# Antibody Fv mutants against a bacterial HTH hxlR-type domain-containing protein

The Fv covered a largely helical, highly charged surface of its target, a bacterial HTH hxlR-type domain-containing protein. The light chain faced a group of arginines and an adjoining hydrophobic patch on the strands, while the heavy chain lay over the glutamate-rich end of a helix and the N-terminal segment. All structures and binding effects described here were computed, not measured.

Target sequence: MVLDHKLVFTADEVYCPVRATLALLGQKWVPHIIYELIGGKRRFNELATVVGGCNSRTLRDRLRALEELEIVSRRIVETMPPWVEYELTSRGRELAQALSGLEAWGRRYMMPPA

Starting Fv: VH: QVQLQESGPGLVKPSETLSLTCTVSGFPVFIGSSHWVRQAPGKGLEWLGVIKVTESTNYNTPFTSRLTISVDTSKNQFSLKLSSVTAADTAVYYCARTIFMQLFHWGQGTLVTVSS VL: EIVLTQSPDFQSVTPKEKVTITCRASQSVGYDLHWYQQKPDQSPKLLIKHVDERMSGIPSRFSGSGSGTDFTLTINSLEAEDAATYYCQQDYYRPWTFGQGTKLEIK

Modelled complex:
Amino acid sequence: MVLDHKLVFTADEVYCPVRATLALLGQKWVPHIIYELIGGKRRFNELATVVGGCNSRTLRDRLRALEELEIVSRRIVETMPPWVEYELTSRGRELAQALSGLEAWGRRYMMPPA
Amino acid sequence: QVQLQESGPGLVKPSETLSLTCTVSGFPVFIGSSHWVRQAPGKGLEWLGVIKVTESTNYNTPFTSRLTISVDTSKNQFSLKLSSVTAADTAVYYCARTIFMQLFHWGQGTLVTVSS
Amino acid sequence: EIVLTQSPDFQSVTPKEKVTITCRASQSVGYDLHWYQQKPDQSPKLLIKHVDERMSGIPSRFSGSGSGTDFTLTINSLEAEDAATYYCQQDYYRPWTFGQGTKLEIK
Repeated sequence: MVLDHKLVFTADEVYCPVRATLALLGQKWVPHIIYELIGGKRRFNELATVVGGCNSRTLRDRLRALEELEIVSRRIVETMPPWVEYELTSRGRELAQALSGLEAWGRRYMMPPA
Repeated sequence: QVQLQESGPGLVKPSETLSLTCTVSGFPVFIGSSHWVRQAPGKGLEWLGVIKVTESTNYNTPFTSRLTISVDTSKNQFSLKLSSVTAADTAVYYCARTIFMQLFHWGQGTLVTVSS
Repeated sequence: EIVLTQSPDFQSVTPKEKVTITCRASQSVGYDLHWYQQKPDQSPKLLIKHVDERMSGIPSRFSGSGSGTDFTLTINSLEAEDAATYYCQQDYYRPWTFGQGTKLEIK
């Protein structure tokens, strides 16, 4: 995954942190990955299962982008057999908390009609 | 366009400190990771280390006692200091940046010769 | 430390021929294997990330394959401009390491 320059910068070539955040959260599966990590660490294959519908290349790309931004930490637990775990960092938990406002908004306005 | 340019002395005396700066233009230095890579004459590429968005660092094992990588976000620059240099540290030094774990943007490289 | 061993070290190749360069990792690096091209007196350039994902602007004659410990860069129908040294690089384990390089020359 790559944050496209045109999604991060304004038309006047000014870096915008809000645009950068929206570009990150707008990448397919990124909010889902953050959500599924709220409850604790997960292995790659476990994340692939719980996120569902995300192919391995896309999931890998998203996780490495989140690692680059230090939203997710990657830890090699074992080499034989290979065991890699992913977990939200403190920065990642703060982002997850910021997303909780979207949950409240969704429960109010994205409900099926009564 | 993102551009990286190394600057610093091309000649350093043995036992002194090699100091280089990379000026980043076209993209903020605090997004993505900033790396130093070197290439001894006629040899392959050697990763020296990285400074990440949190300013935490990781250095290649042979350099942990001699290498310091730092960032100056106000100048959009990052820097390398390698202490106690010897002739073995003669190399072309590249600054490079990852945008998501791949060394995508590279400087032009600067030759640093360690000689009396 | 992960050692990446490339083969061959050097190859002189006729234009339009297919070239295959291999990279073997001392331990599995999954899909975290990338290929760089370096022309004389130039900085390295990322060609392919994550084994087989060609970077924007890279000609379709370049392709990559493999996983785990064994990886291949293929250049179909070599062009004169492809004369360069090619490096594989892994970022699965710290420290990040490069292969020793494969130099291609045009006959």

Residues are numbered sequentially along each chain, not by an antibody scheme. Each mutant was compared with the baseline, meaning the best design up to that point.

## Heavy-chain Phe30Tyr

Heavy-chain Phe30, in CDR-H1, rested against target Tyr15. The swap to tyrosine was predicted to weaken binding greatly and was dropped. The mutant could not be placed reliably on the target. Tyrosine adds only a hydroxyl, so the site may lack either room or a hydrogen-bond partner for that group.

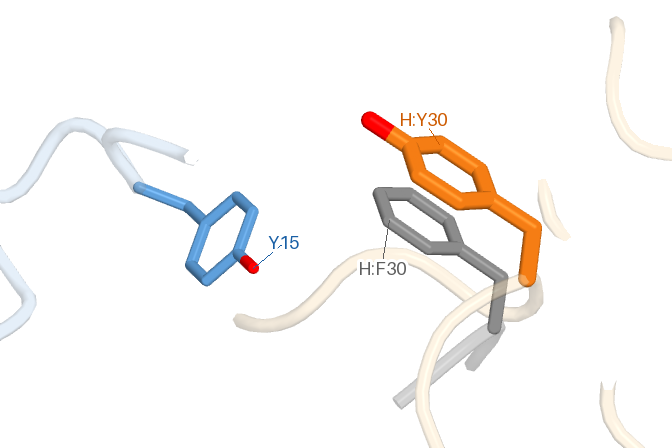
Heavy-chain Phe30Tyr beside target Tyr15, with the old side chain in gray, the new one in orange and the target in blue. Dashes in these pictures mark polar contacts in a single prediction; the text counts only contacts that most of the models share.

## Heavy-chain Lys52Arg + light-chain Tyr92Arg

Heavy-chain Lys52 (CDR-H2) lay against target Glu70, while light-chain Tyr92 (CDR-L3) made a backbone hydrogen bond to target Arg74 and touched Arg74, Ile76 and Val84. With arginine at both positions, the modelled interface deteriorated severely, and the baseline stood. No dependable complex emerged. A positive charge near target Arg74 may have been unfavorable, although this mutant did not separate the swaps.

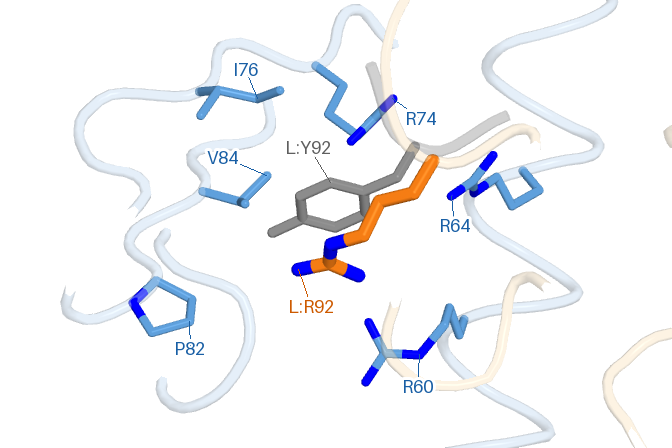
Light-chain Tyr92Arg with target Arg60, Arg64, Arg74, Ile76, Pro82 and Val84.

## Light-chain Tyr31Asp

In CDR-L1, light-chain Tyr31 leaned on target Arg60. Predicted binding was improved by aspartate, and this mutant became the baseline. The new carboxylate formed a salt bridge with target Arg60, as did light-chain Glu53, which also sat near the like-charged target Asp61. Charge pairing probably suited this arginine-rich surface better than an aromatic contact.

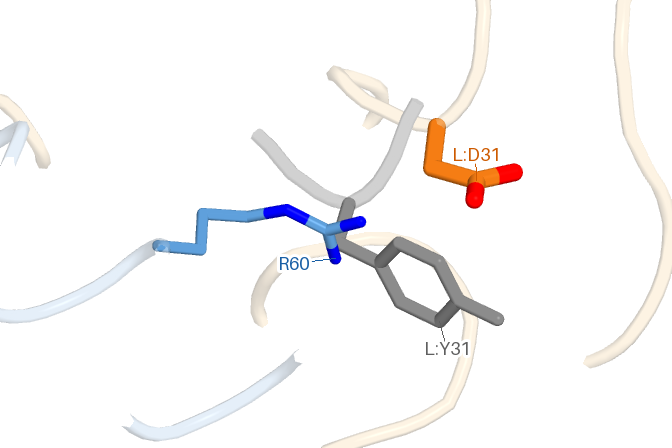
Light-chain Tyr31Asp beside target Arg60.

## Heavy-chain Met101Trp

Heavy-chain Met101, in CDR-H3, lay across target Arg64, Glu67 and Glu68, with a backbone hydrogen bond to Glu68. Tryptophan left predicted binding essentially unchanged and was not retained. It only grazed target Glu68, while neighboring heavy-chain Phe100 exchanged its contact with target Asp61 for Met1 and Leu69. That rearrangement may have offset the loss.

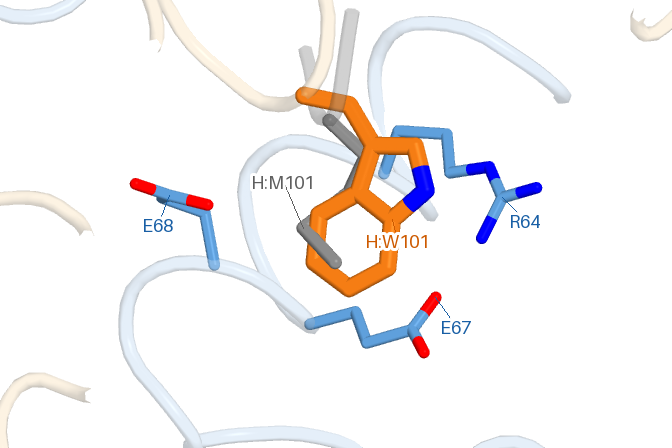
Heavy-chain Met101Trp with target Arg64, Glu67 and Glu68.

## Light-chain Asp31Ser + Tyr92Asp

These swaps replaced light-chain Asp31, the salt-bridge partner of target Arg60, and light-chain Tyr92, which contacted target Arg74, Ile76 and Val84. The modelled interaction got much weaker, and neither was kept. With no trustworthy binding geometry, the cause could only be inferred: an ion pair and a hydrophobic contact had been removed together.

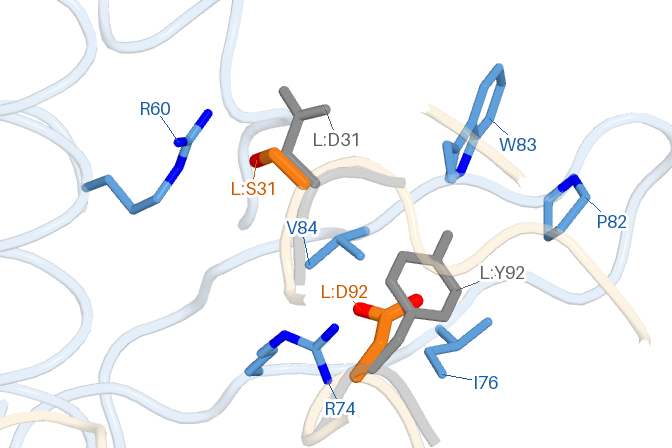
Light-chain Asp31Ser + Tyr92Asp laid onto the baseline pose, near target Arg60, Arg74, Ile76 and Val84.

## Heavy-chain Ser33Tyr

Heavy-chain Ser33 (CDR-H1) held target Glu68 through backbone and side-chain hydrogen bonds. Tyrosine sharply reduced predicted binding, so serine stayed. The Fv found no convincing orientation, possibly because the large ring could not fit where the short serine had approached the glutamate.

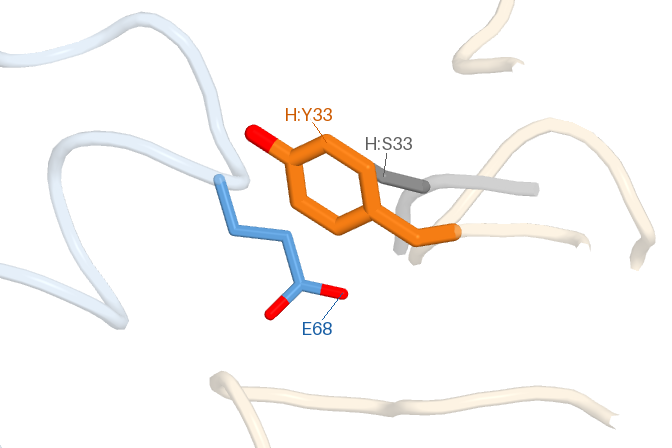
Heavy-chain Ser33Tyr beside target Glu68.

## Heavy-chain Met101Leu + Gln102Ile

Within CDR-H3, heavy-chain Met101 touched target Arg64, Glu67 and Glu68, whereas heavy-chain Gln102 only brushed Arg64. The leucine and isoleucine pair was predicted to strengthen binding and was carried forward. Leucine preserved the methionine's contacts, and isoleucine remained peripheral. Target Arg64 gained backbone hydrogen bonds from heavy-chain Phe100 and Leu101, plus a contact with light-chain His50. The loop may have settled more closely around that arginine, but neither swap could be credited alone.

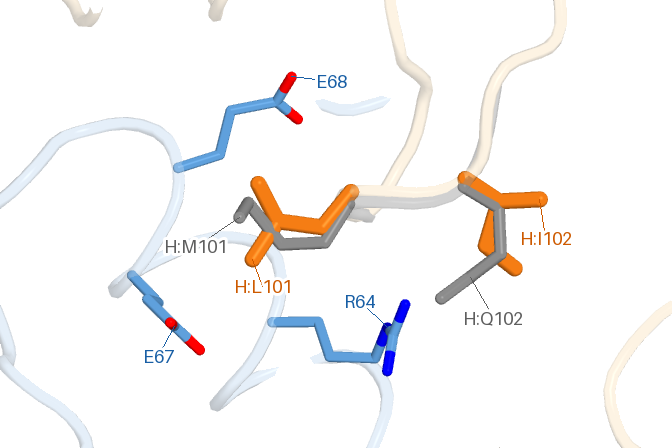
Heavy-chain Met101Leu + Gln102Ile with target Arg64, Glu67 and Glu68.

## Light-chain Tyr92Arg

Light-chain Tyr92, which covered target Ile76 and Val84 and made a backbone hydrogen bond to Arg74, was now changed to arginine on its own. The modelled interface deteriorated drastically, and the swap was discarded. No reliable complex was obtained. This swap was thus sufficient for a large loss, plausibly because it put a charge on a hydrophobic patch beside a target arginine.

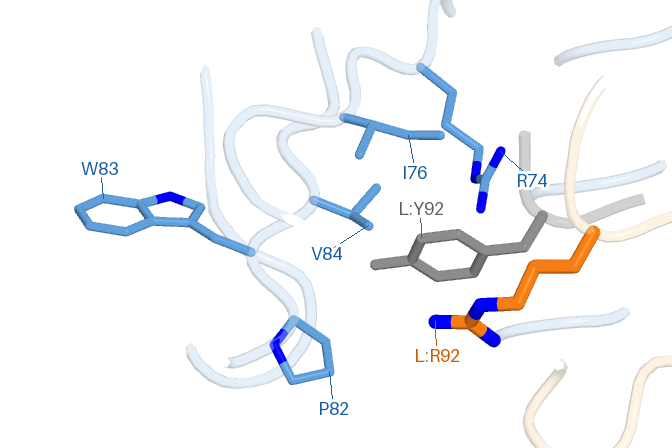
Light-chain Tyr92Arg with target Arg74, Ile76, Pro82, Trp83 and Val84.

## Heavy-chain Ser33Tyr on the Leu101/Ile102 baseline

In this baseline, heavy-chain Ser33 made a backbone hydrogen bond to target Glu68. Tyrosine again made the modelled interaction far weaker and was rejected. Its ring lay against Glu68 without that bond. Heavy-chain Val53 lost target Leu69 and Glu70, and heavy-chain Thr54 lost its backbone bond to Glu70. Despite new polar contacts elsewhere, the added bulk appeared to displace part of CDR-H2.

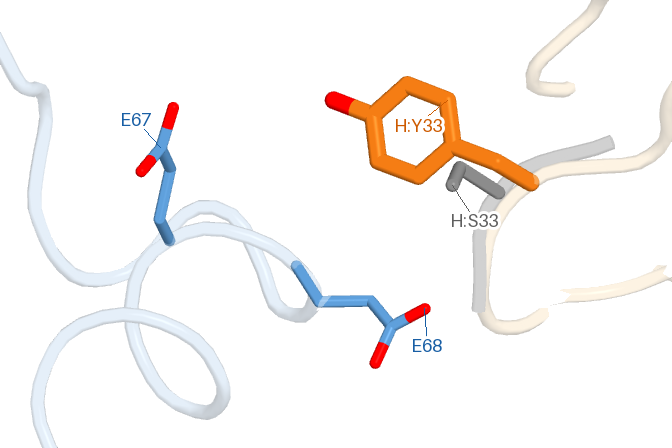
Heavy-chain Ser33Tyr with target Glu67 and Glu68.

## Heavy-chain Thr54Asn

Heavy-chain Thr54 (CDR-H2) engaged target Glu70 through backbone and side-chain hydrogen bonds. Predicted binding was about the same with asparagine, and the baseline was kept. The backbone bond disappeared, but the amide still touched and hydrogen-bonded to Glu70, which was apparently enough.

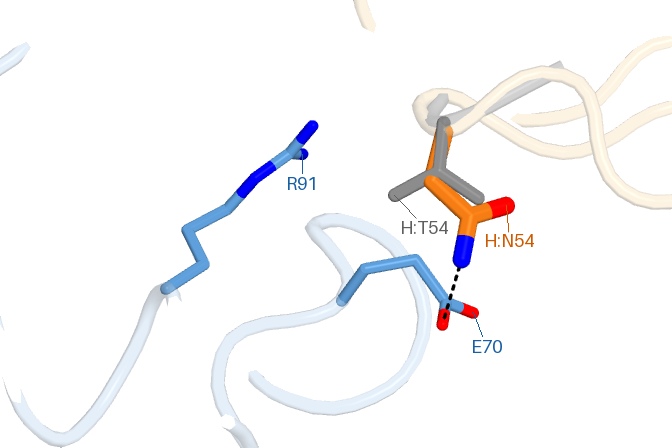
Heavy-chain Thr54Asn with target Glu70 and Arg91.

## Heavy-chain Ser56Asn + Leu101Tyr

Heavy-chain Ser56 (CDR-H2) scarcely reached target Glu70, while heavy-chain Leu101 sat on target Arg64, Glu67 and Glu68. Together, the swaps were predicted to weaken binding substantially and were not adopted. Asparagine stayed marginal. Tyrosine kept the leucine's packing but lost its backbone bond to target Arg64, and heavy-chain Phe100 lost its own to Arg64 and Glu68. A disturbed CDR-H3 backbone was a possible cause, though the swaps were not separated and the larger tryptophan had earlier been tolerated.

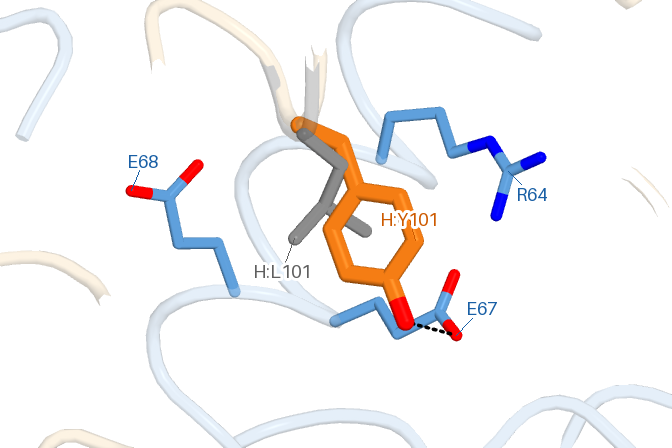
Heavy-chain Leu101Tyr with target Arg64, Glu67 and Glu68.

## Light-chain Glu53Met + Tyr92Ala

Light-chain Glu53 (CDR-L2) formed salt bridges with target Arg57 and Arg60, and light-chain Tyr92 covered target Ile76 and Val84. Predicted binding was greatly reduced by the double swap, leaving the baseline in place. The model gave no credible docking arrangement. Loss of the aromatic ring would fit the other light-chain Tyr92 mutants, although the lost charge could have contributed.

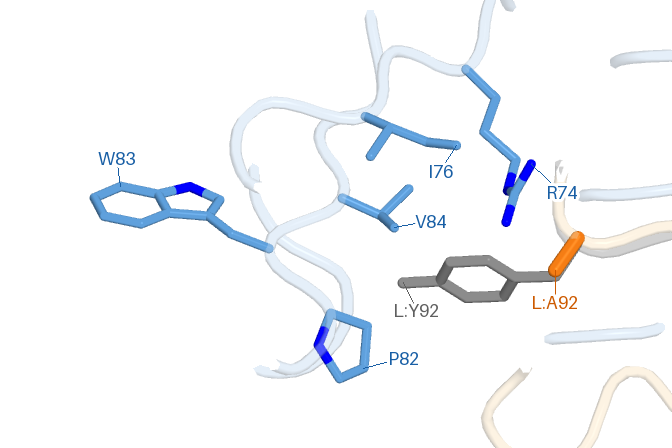
Light-chain Tyr92Ala with target Arg74, Ile76, Pro82, Trp83 and Val84.

## Heavy-chain Phe100Glu

Heavy-chain Phe100 (CDR-H3) touched target Met1, Val2, Asp61 and Ala65 and made backbone hydrogen bonds to Arg64 and Glu68. With glutamate, the modelled interaction got stronger, giving a new baseline. Those backbone bonds persisted, but the side chain now lay against the like-charged target Asp61. Heavy-chain Thr54 reached target Arg91, while heavy-chain Ser33 and Leu101 lost backbone bonds to Glu68. These contacts did not explain the gain.

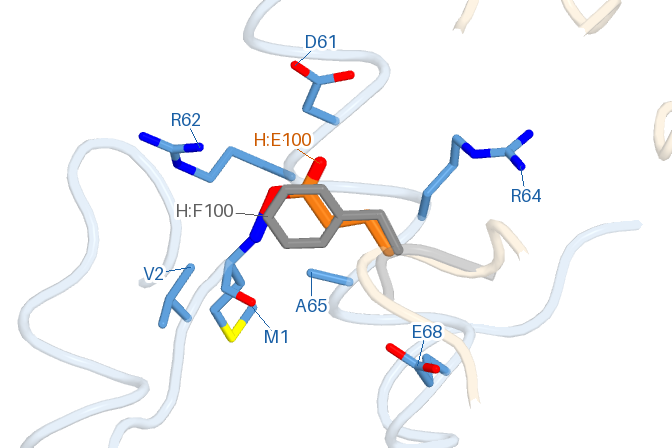
Heavy-chain Phe100Glu with target Met1, Val2, Asp61, Arg62, Arg64, Ala65 and Glu68.

## Heavy-chain Glu100Ala + Leu101Arg

Heavy-chain Glu100 adjoined target Asp61, heavy-chain Leu101 spanned target Arg64, Glu67 and Glu68, and both made backbone bonds to Arg64. The modelled interface deteriorated with alanine and arginine, so neither was retained. Alanine touched target Arg64 and Ala65, but both backbone bonds to Arg64 were gone. The new arginine formed a salt bridge with target Glu67 while approaching Arg64 and Arg74, where repulsion may have outweighed that pairing.

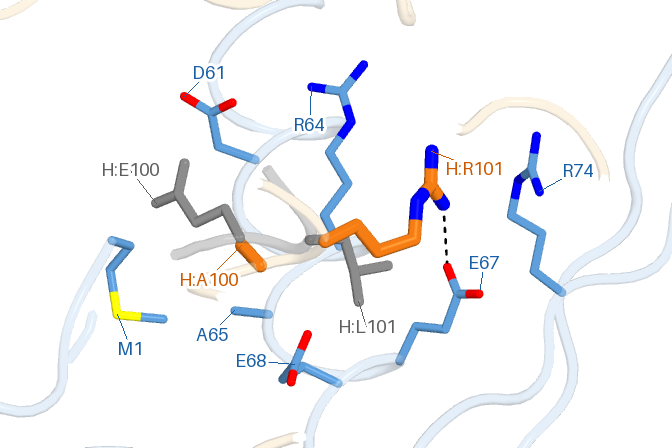
Heavy-chain Glu100Ala + Leu101Arg with target Asp61, Arg64, Ala65, Glu67, Glu68 and Arg74.

## Heavy-chain Phe30Asn

Asparagine replaced heavy-chain Phe30, the aromatic partner of target Tyr15. Predicted binding fell steeply, and phenylalanine stayed. The asparagine made no lasting target contact, and adjacent heavy-chain Ile31 also lost Tyr15. Together with the tyrosine mutant, this suggested a preference for a fully nonpolar ring.

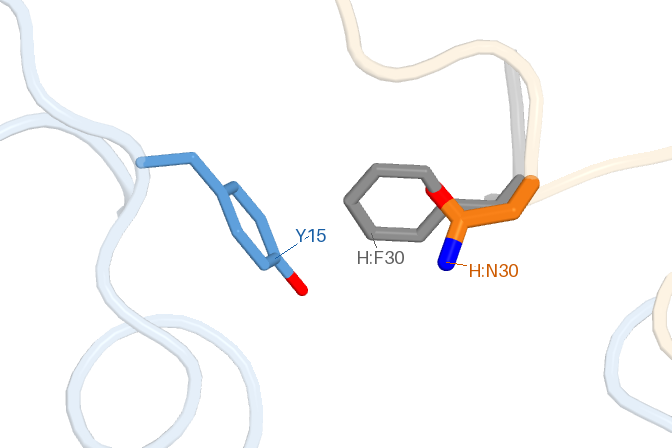
Heavy-chain Phe30Asn beside target Tyr15.

## Heavy-chain Ile31Leu + Glu100Ala

Heavy-chain Ile31 (CDR-H1) touched target Tyr15, and heavy-chain Glu100 lay by target Asp61 with backbone bonds to Arg64 and Glu68. The swaps made no appreciable difference to predicted binding and were not carried forward. Leucine still met Tyr15, and alanine kept both backbone bonds. The glutamate side chain therefore seemed dispensable, pointing to arginine as the likelier liability in heavy-chain Glu100Ala + Leu101Arg.

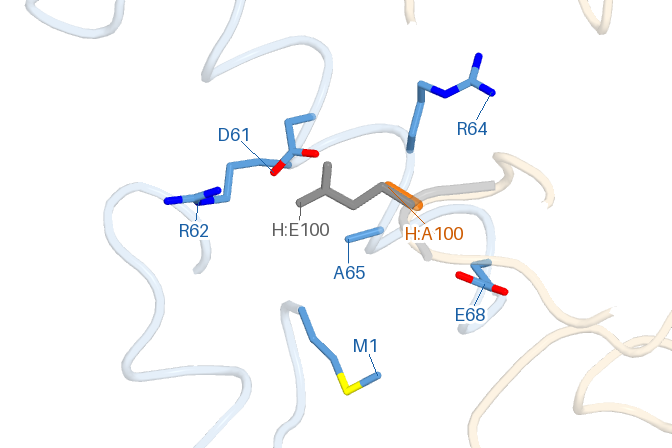
Heavy-chain Glu100Ala with target Met1, Asp61, Arg62, Arg64, Ala65 and Glu68.

## Light-chain Glu53Asp

Light-chain Glu53 paired with target Arg57 and Arg60 but also sat near Asp61. When it was shortened to aspartate, the modelled interaction held roughly steady, and the baseline remained. Aspartate made no persistent target contact. The salt bridges may have contributed little, or relief of repulsion from target Asp61 may have balanced their loss.

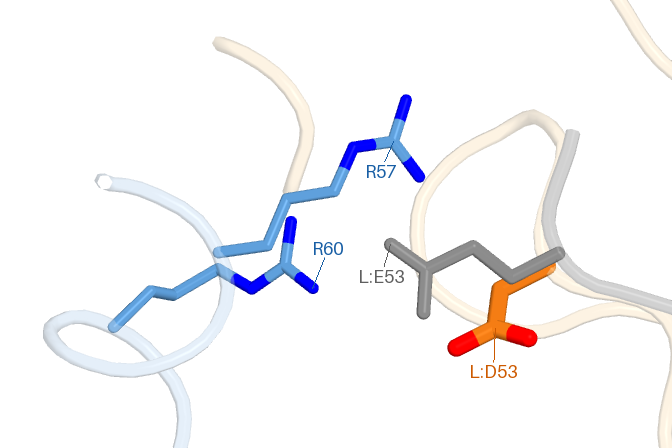
Light-chain Glu53Asp with target Arg57 and Arg60.

## Heavy-chain Gly32Ser

Heavy-chain Gly32 (CDR-H1) made only glancing contact with target Glu68 and Leu69. Predicted binding was effectively unchanged by serine, which was not kept. The new residue merely skimmed Glu68, and nearby contacts were both gained and lost, suggesting room for a small side chain but little benefit from one.

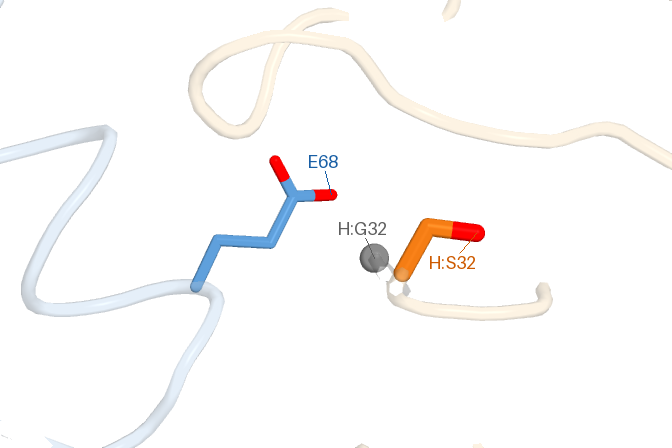
Heavy-chain Gly32Ser beside target Glu68.

## Light-chain Tyr31Asp with heavy-chain Phe100Glu + Met101Leu + Gln102Ile

The best design overall was the baseline established by heavy-chain Phe100Glu, which carried these four swaps. Its predicted binding was greatly improved over the starting Fv, and its interface was modelled with confidence.

Final Fv: VH: QVQLQESGPGLVKPSETLSLTCTVSGFPVFIGSSHWVRQAPGKGLEWLGVIKVTESTNYNTPFTSRLTISVDTSKNQFSLKLSSVTAADTAVYYCARTIELILFHWGQGTLVTVSS VL: EIVLTQSPDFQSVTPKEKVTITCRASQSVGDDLHWYQQKPDQSPKLLIKHVDERMSGIPSRFSGSGSGTDFTLTINSLEAEDAATYYCQQDYYRPWTFGQGTKLEIK

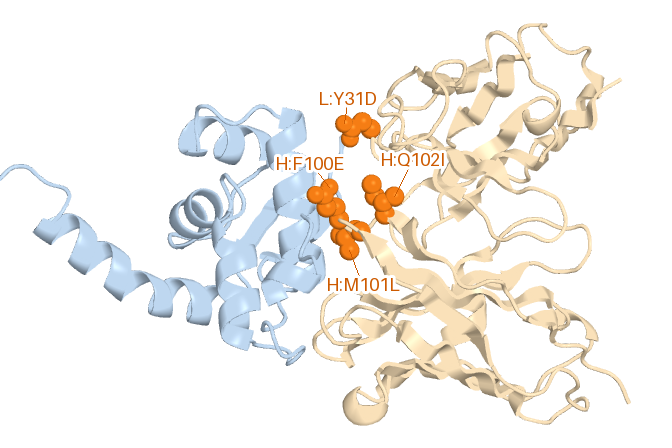
The whole final complex, with the target in pale blue, the Fv in pale orange and the side chains that differ from the start as orange spheres.

## What the predictions favored against this target

The predictions favored two aromatic anchors: heavy-chain Phe30 against target Tyr15, and light-chain Tyr92 over target Ile76 and Val84. Every mutant that altered either fared far worse, even when only a hydroxyl was added to the phenylalanine.

Acidic side chains suited the target's arginines. Light-chain Asp31, facing target Arg60, had the clearest support. Light-chain Asp32 and Asp91 paired with target Arg64, and light-chain Asp52 with target Arg57, but these were never varied. The salt bridges of light-chain Glu53 appeared expendable.

At the acidic helix end, the models preferred a small hydrogen-bonding residue at heavy-chain position 33 for target Glu68, and accepted threonine or asparagine at heavy-chain position 54 for target Glu70. In CDR-H3, they favored backbone bonds to target Arg64 and Glu68, with heavy-chain Leu101 and Ile102 as a pair. At heavy-chain position 100, glutamate surpassed phenylalanine, and alanine appeared acceptable.

The predictions argued against polar replacements for heavy-chain Phe30, loss of the light-chain Tyr92 ring and bulk at heavy-chain position 33. On the evidence of double mutants only, they also disfavored arginine or tyrosine at heavy-chain position 101.